Q: The target, a nuclease from Brevundimonas, has this sequence: MRFAALVAGAAAAAFATAHSWPLDDELSRLVPTLEKMLSHREAPAPADRFLCDVAYVNDGDTLRCKDGTRVRLHAVAAREADETCSPGHPCPAASAASATAELRRLAADRTISCEQIGQSYNRVTAICWTPTQVEINCAMIRSGTTVVWTKFDRQRPLCRT
The starting design, an 81-residue minibinder, has this one: QQPFEIRFKSAEEYIAFRQLPPEEFRRRMREFRRRAAEFARRNGYKPGSRKGIRAYLQQQPGYTEDDFDDVMELYDYFYNQ

Predicted complex (target, then binder):
Amino acid sequence: MRFAALVAGAAAAAFATAHSWPLDDELSRLVPTLEKMLSHREAPAPADRFLCDVAYVNDGDTLRCKDGTRVRLHAVAAREADETCSPGHPCPAASAASATAELRRLAADRTISCEQIGQSYNRVTAICWTPTQVEINCAMIRSGTTVVWTKFDRQRPLCRT
Amino acid sequence: QQPFEIRFKSAEEYIAFRQLPPEEFRRRMREFRRRAAEFARRNGYKPGSRKGIRAYLQQQPGYTEDDFDDVMELYDYFYNQ
Repeated sequence: MRFAALVAGAAAAAFATAHSWPLDDELSRLVPTLEKMLSHREAPAPADRFLCDVAYVNDGDTLRCKDGTRVRLHAVAAREADETCSPGHPCPAASAASATAELRRLAADRTISCEQIGQSYNRVTAICWTPTQVEINCAMIRSGTTVVWTKFDRQRPLCRT
Repeated sequence: QQPFEIRFKSAEEYIAFRQLPPEEFRRRMREFRRRAAEFARRNGYKPGSRKGIRAYLQQQPGYTEDDFDDVMELYDYFYNQ
């Protein structure tokens, strides 16, 4: 076995597996997360998504993952925590508190799956799904606690179902 | 006396701060709050207000809105412990 020096502790099992398994190592490397995803209790995410273990819900359009990543919900606008809206930004009639409560209901203490739309240093803009594959961004809009930000929705539409 | 800042260049730095022993976390939050409140009084802001805290942070070289967002989240943890 050419790779016996790699892992002495699993040599027998690895040897048998290596000979019968991947005739196409490139495909195995190109889909590296399948086995990882299958070991999770949640449904597998698409390859272009990342997982976020939600540590904190900041407001109706922003949350923080346990790894420190901040996630802003793409194309979703909630009132600021002081119940104001920035000039020129979409301004929901619903309170900031109600939007925050709804996002907590969907995402708090859960592992969500997110498609990154954009980024800054420690912040990403994303579309996220619950473990049961509910699109959180769309659910926030449909709840009436937030409004769609039309400029960004045109770039990547929400609620495509 | 050196300025005491609560600013993070990465997600890892933020997490390290959040994982400080509770007494050290509270000590650093109280010191930041004290300095921000002093700045607010000198500059016509209500101590503890969001506007006053933002204005205090904006005096620091390299300020970004990420700094303000991080501090406001940390304040929530600070008051809810």
Where do they meet?

A: The site spans target strand residues Ala55, Tyr56, Asn58, Asp59, Arg64, Cys65, Gly68, Thr69, Arg70 and Arg123, and loop residues Lys66, Asp67, Glu80, Ala81, Asp82 and Asn122. The binder approaches with helices 1 and 4. All structures here are computed rather than measured, so every effect on binding is a prediction.

Q: The starting design is the reference until something beats it. E73K/Y77L: keep or toss, binding-wise?

A: Toss; predicted binding worsens sharply. Binder Glu73, in helix 4, packs against target Tyr56 and Arg64, hydrogen-bonds to Asn58 and forms a salt bridge with Arg64. Binder Tyr77 has no lasting contact. The variant finds no reliable pose. Lysine probably repels Arg64, though the two mutations cannot be separated.

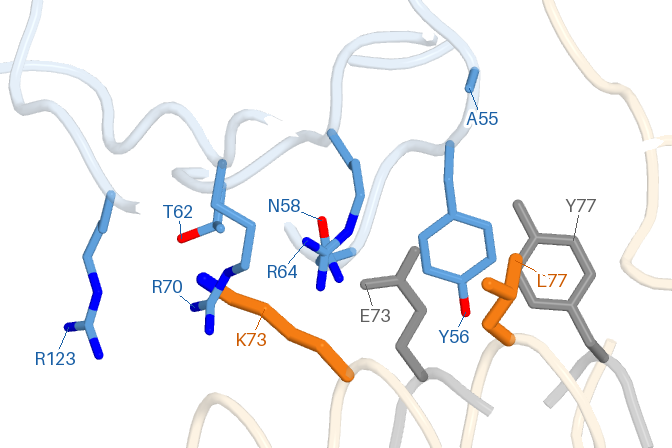
E73K/Y77L overlaid on the reference pose near target Tyr56, Asn58 and Arg64, with old side chains gray, new ones orange and target residues blue. Throughout, dashed lines are the polar contacts of just the one model drawn; some don't hold up in repeat predictions, and the text doesn't count them.

Q: Will E73K/D76S let the binder engage the target more strongly?

A: No, far less strongly, by prediction. Besides reversing the same charge, this step replaces helix 4's Asp76, which rests against target Tyr56 and hydrogen-bonds to it. No convincing complex forms. Lys73 is common to both losses, which makes it a suspect, but serine may contribute.

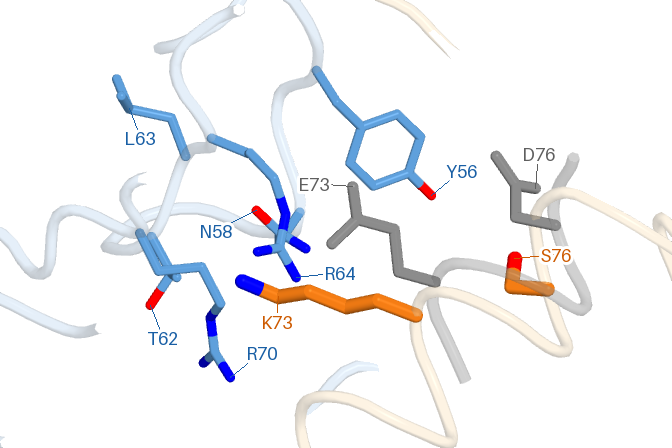
E73K/D76S overlaid on the reference pose near target Tyr56, Asn58 and Arg64.

Q: Would the A11Q/D76L variant bind less well than the reference?

A: Yes, it is expected to bind much less well. Binder Ala11, in helix 1, sits against target Gly68, where glutamine may be too bulky. Leucine at 76 cannot hydrogen-bond to target Tyr56. Either could explain why the variant has no settled position.

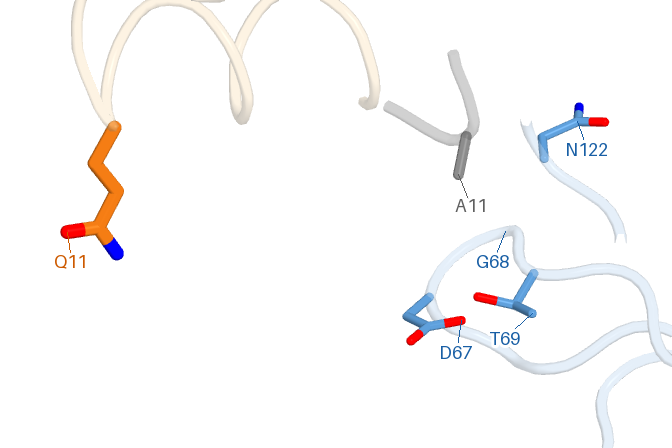
A11Q overlaid on the reference pose near target Asp67, Gly68 and Thr69.

Q: Is it true that E65R/D70S would leave binding unaffected?

A: No, predicted binding drops steeply. In helix 4, Glu65 makes no consistent contact, while Asp70 forms a salt bridge with target Arg64. Together the mutations remove acids and add a positive charge near an arginine-rich surface, a plausible reason that no dependable pose remains.

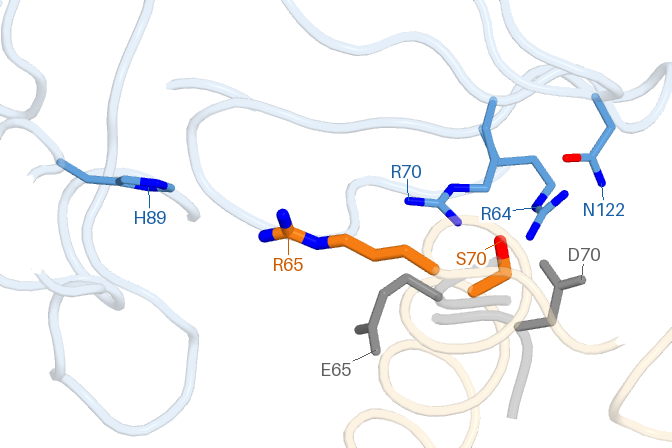
E65R/D70S overlaid on the reference pose near target Arg64 and Arg70.

Q: Relative to the reference, would I15K/D76N be expected to raise or lower binding?

A: Lower it, most likely by a lot. Binder Ile15, in helix 1, lies against target Asp67 and Gly68. Lysine swaps that branched, nonpolar surface for a flexible, charged chain, while asparagine removes the charge beside target Tyr56. The placement becomes uncertain, and neither mutation can be singled out.

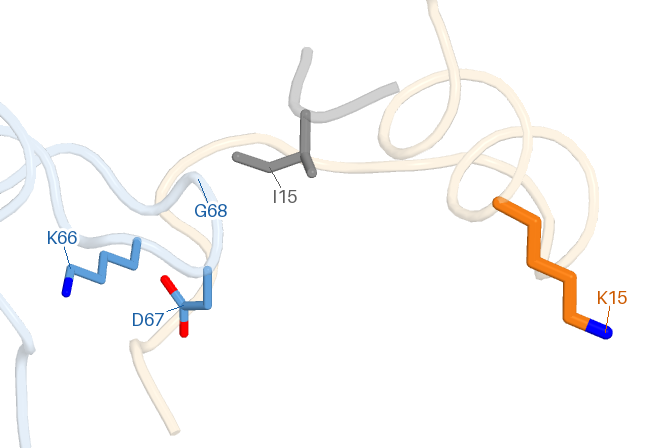
I15K overlaid on the reference pose near target Lys66, Asp67 and Gly68.

Q: Is binding worse or better with I15V/D76H?

A: Better, in the prediction, and this becomes the reference. The smaller Val15 still touches target Asp67 but no longer Gly68. His76 gives up the hydrogen bond to target Tyr56 and stays against it, so neither that bond nor an acid at 76 is essential. Histidine's ring may suit the aromatic neighbor, but the gain belongs to the pair.

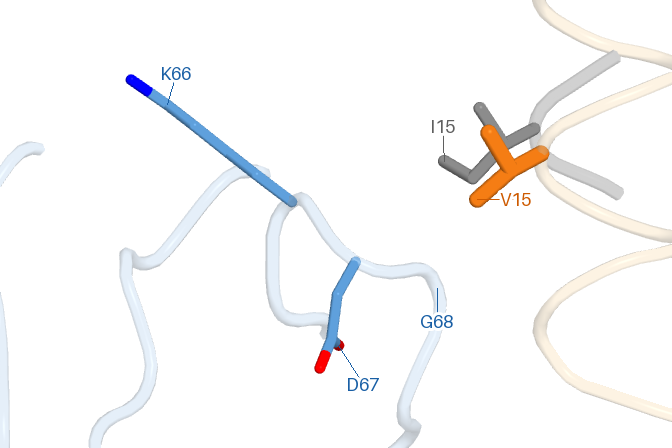
I15V beside target Lys66, Asp67 and Gly68.

Q: F8M: keep or toss?

A: Toss; modeled binding falls a long way, with no trustworthy pose. Binder Phe8 sits in a loop and only grazes target Asn122. So faint a contact does not explain the loss.

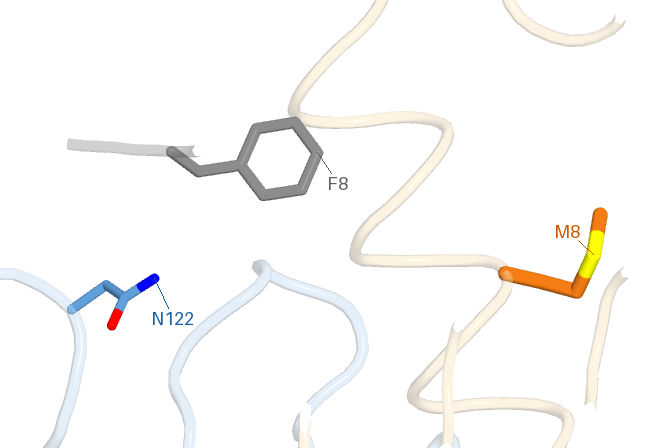
F8M overlaid on the reference pose near target Asn122.

Q: Will E5D/R42Q let the binder engage the target more strongly?

A: No, about as strongly, according to the prediction. Binder positions 5, in a loop, and 42, in helix 2, have no persistent target contact before or after. The reference stays as it is.

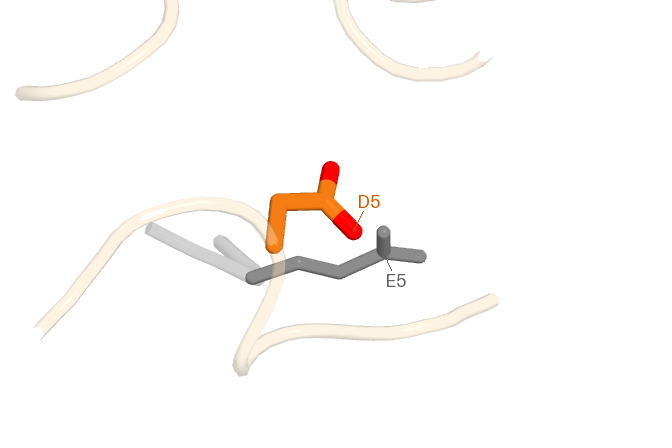
E5D, with no target residue close enough to be drawn.

Q: Would the D66R variant bind less well than the reference?

A: Yes, predicted binding is far weaker. In the reference, helix 4's Asp66 forms salt bridges with target Arg70 and Arg123, and also leans on Arg70 with a backbone hydrogen bond. Arginine likely turns attraction into repulsion, and no clear binding arrangement emerges.

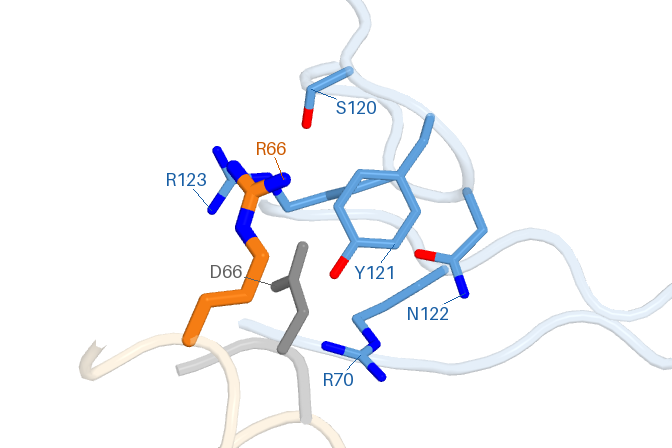
D66R overlaid on the reference pose near target Arg70 and Arg123.

Q: Is it true that E5D/F8M would leave binding unaffected?

A: No, computed binding rises, and both mutations enter the reference. Binder Asp5 stays clear of the target, and Met8 brushes target Arg64 where Phe8 brushed Asn122. Binder Tyr14 gains contact with target Gly68. Meanwhile, binder Asp66 loses its backbone hydrogen bond to target Arg70, Asp69 its salt bridge to Arg70, and Glu73 its hydrogen bond to Asn58.

These shifts do not readily explain the gain. F8M alone is strongly unfavorable and E5D with R42Q is neutral, so the effect appears to depend on the combination.

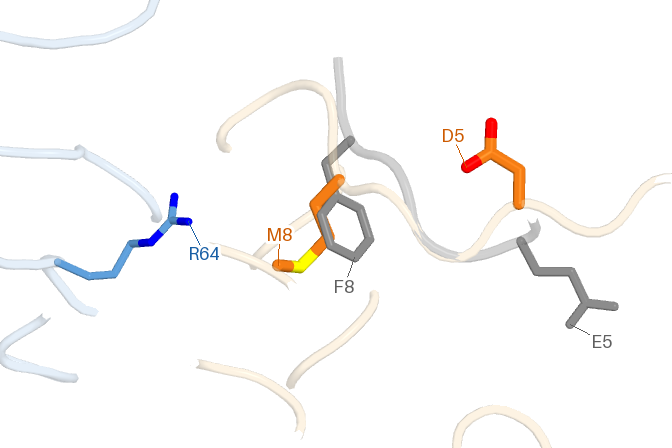
E5D/F8M near target Arg64, with the old binder overlaid on the new pose.

Q: Would Y14F/D66H be expected to raise or lower binding?

A: Lower it, most likely by a wide margin. Binder Tyr14, in helix 1, lies against target Arg64 and Gly68, and phenylalanine removes its hydroxyl. Histidine at 66 removes the negative charge that pairs with target Arg70 and Arg123. No firm pose results, and this step cannot divide the blame.

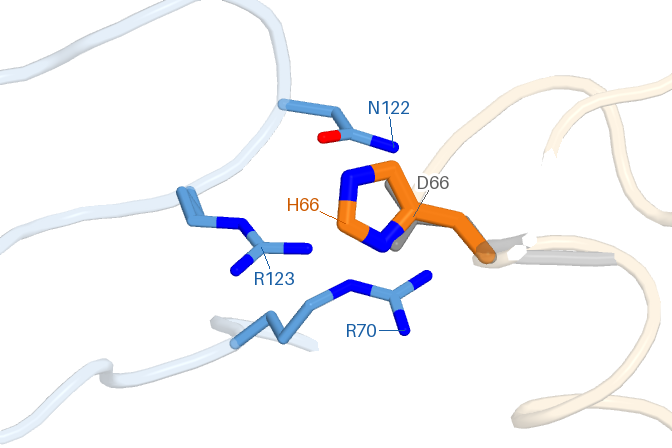
D66H overlaid on the reference pose near target Arg70, Asn122 and Arg123.

Q: Is binding worse or better with Y14F alone?

A: Much worse, as modeled. Phe14 stays against target Arg64 but loses Gly68, and binder Val15 loses target Asp67. Helix 4 gains contacts: Asp66 packs against target Arg123, Asp69 regains its salt bridge to Arg70, and Glu73 its hydrogen bond to Asn58. These do not compensate, which suggests the hydroxyl helps seat helix 1. Since Y14F is so costly by itself, the previous step says little about D66H.

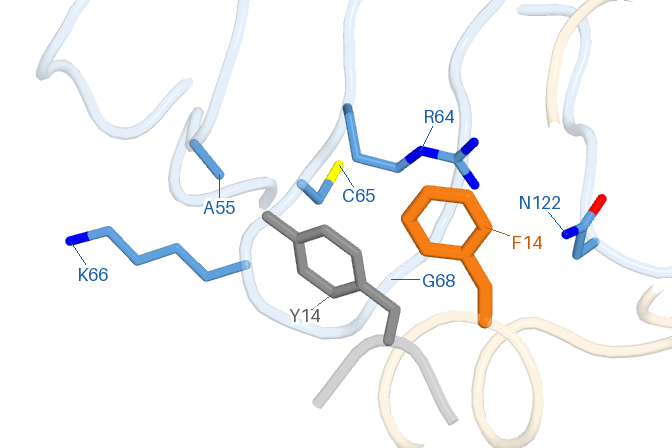
Y14F beside target Arg64, Cys65 and Gly68.

Q: R33E: keep or toss?

A: Keep; predicted binding improves, making this the reference. Binder position 33, in helix 2, has no regular target contact as either residue. A more negative binder might suit the site's arginines, or the helix might sit differently, but the contacts offer no explanation.

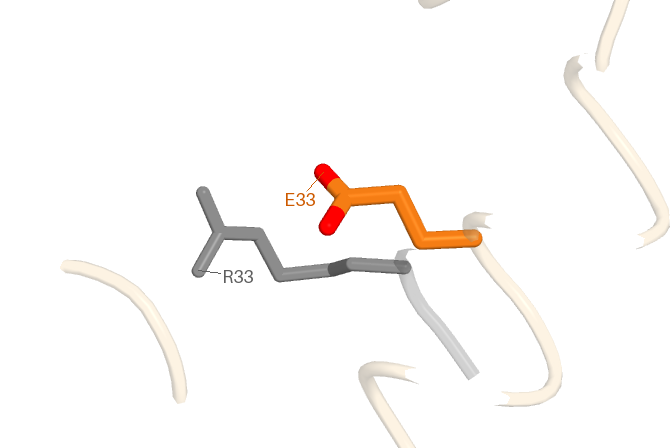
R33E, with no target residue close enough to be drawn.

Q: Will S10E let the binder engage the target more strongly?

A: No, it is expected to engage far less strongly. Binder Ser10, in the loop before helix 1, only just reaches target Asn122, and the variant has no well-defined pose. Glutamate may crowd this spot or disturb the start of the helix. Extra negative charge evidently does not help everywhere.

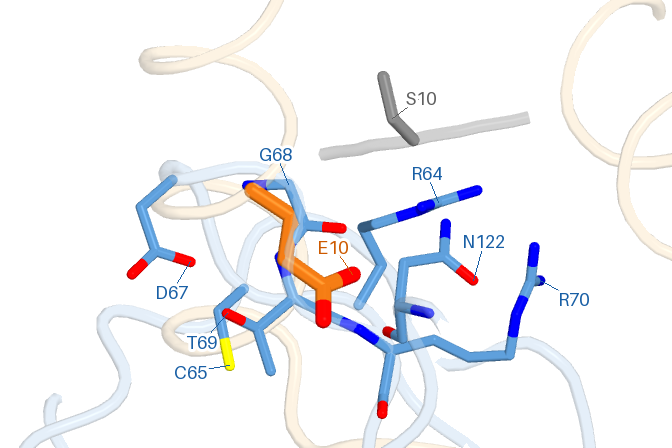
S10E overlaid on the reference pose near target Asp67, Gly68 and Asn122.

Q: Would the K9A/E73Q variant bind less well than the reference?

A: Yes, much less well in the prediction, with no credible pose. Binder Lys9, in a loop, has no stable contact, while Glu73 packs against target Tyr56 and forms a salt bridge with Arg64. Glutamine keeps the shape but drops the charge. Every variant lacking Glu73 fares badly, suggesting that its charge matters, although each carries a second mutation.

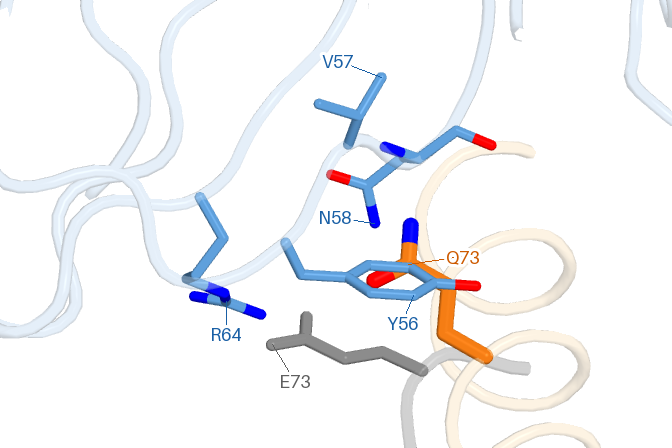
E73Q overlaid on the reference pose near target Tyr56, Asn58 and Arg64.

Q: Which design is best overall?

A: The one carrying E5D/F8M/I15V/R33E/D76H. It is predicted to bind far better than the start, with a confidently modeled interface. Its sequence is: QQPFDIRMKSAEEYVAFRQLPPEEFRRRMREFERRAAEFARRNGYKPGSRKGIRAYLQQQPGYTEDDFDDVMELYHYFYNQ

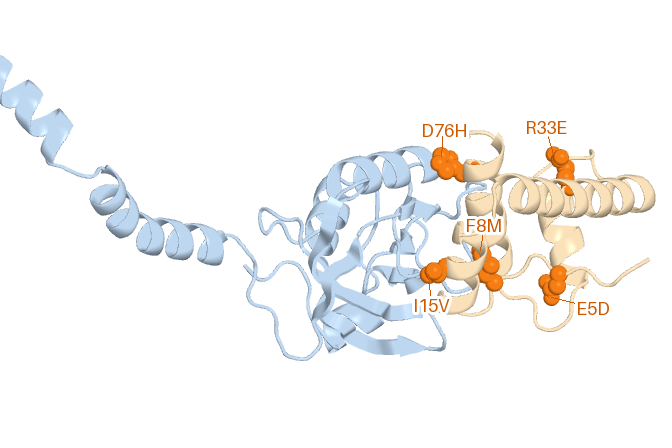
The final complex, with the target pale blue, the binder pale orange and side chains that differ from the start as orange spheres.

Q: What does this target want from a binder?

A: The predictions favor an acidic face on helix 4. Binder Asp66 pairs with target Arg70, Asp70 with Arg64 and Arg70, and Glu73 with Arg64. Beside them, binder His76 and Glu73 pack against target Tyr56. Charge has to match locally: binder Arg54, in helix 3, pairs with target Asp82, while binder Asp69 ends up near the like charges of Asp59 and Glu80, a possible weakness. Neither position is tested.

On helix 1, they favor Tyr14, hydroxyl included, against target Arg64 and Gly68. The best design flanks it with small nonpolar residues, Ala11 against Gly68 and Val15 against Asp67. Away from the main contacts, Glu33 is favored, as is Met8 when accompanied by Asp5.

The clearest things to avoid are arginine at binder position 66, phenylalanine at 14, glutamate at 10 and Met8 without Asp5. On the weaker evidence of paired mutations, the predictions also disfavor removing the acids at 70 and 73 or placing long polar side chains at 11 and 15.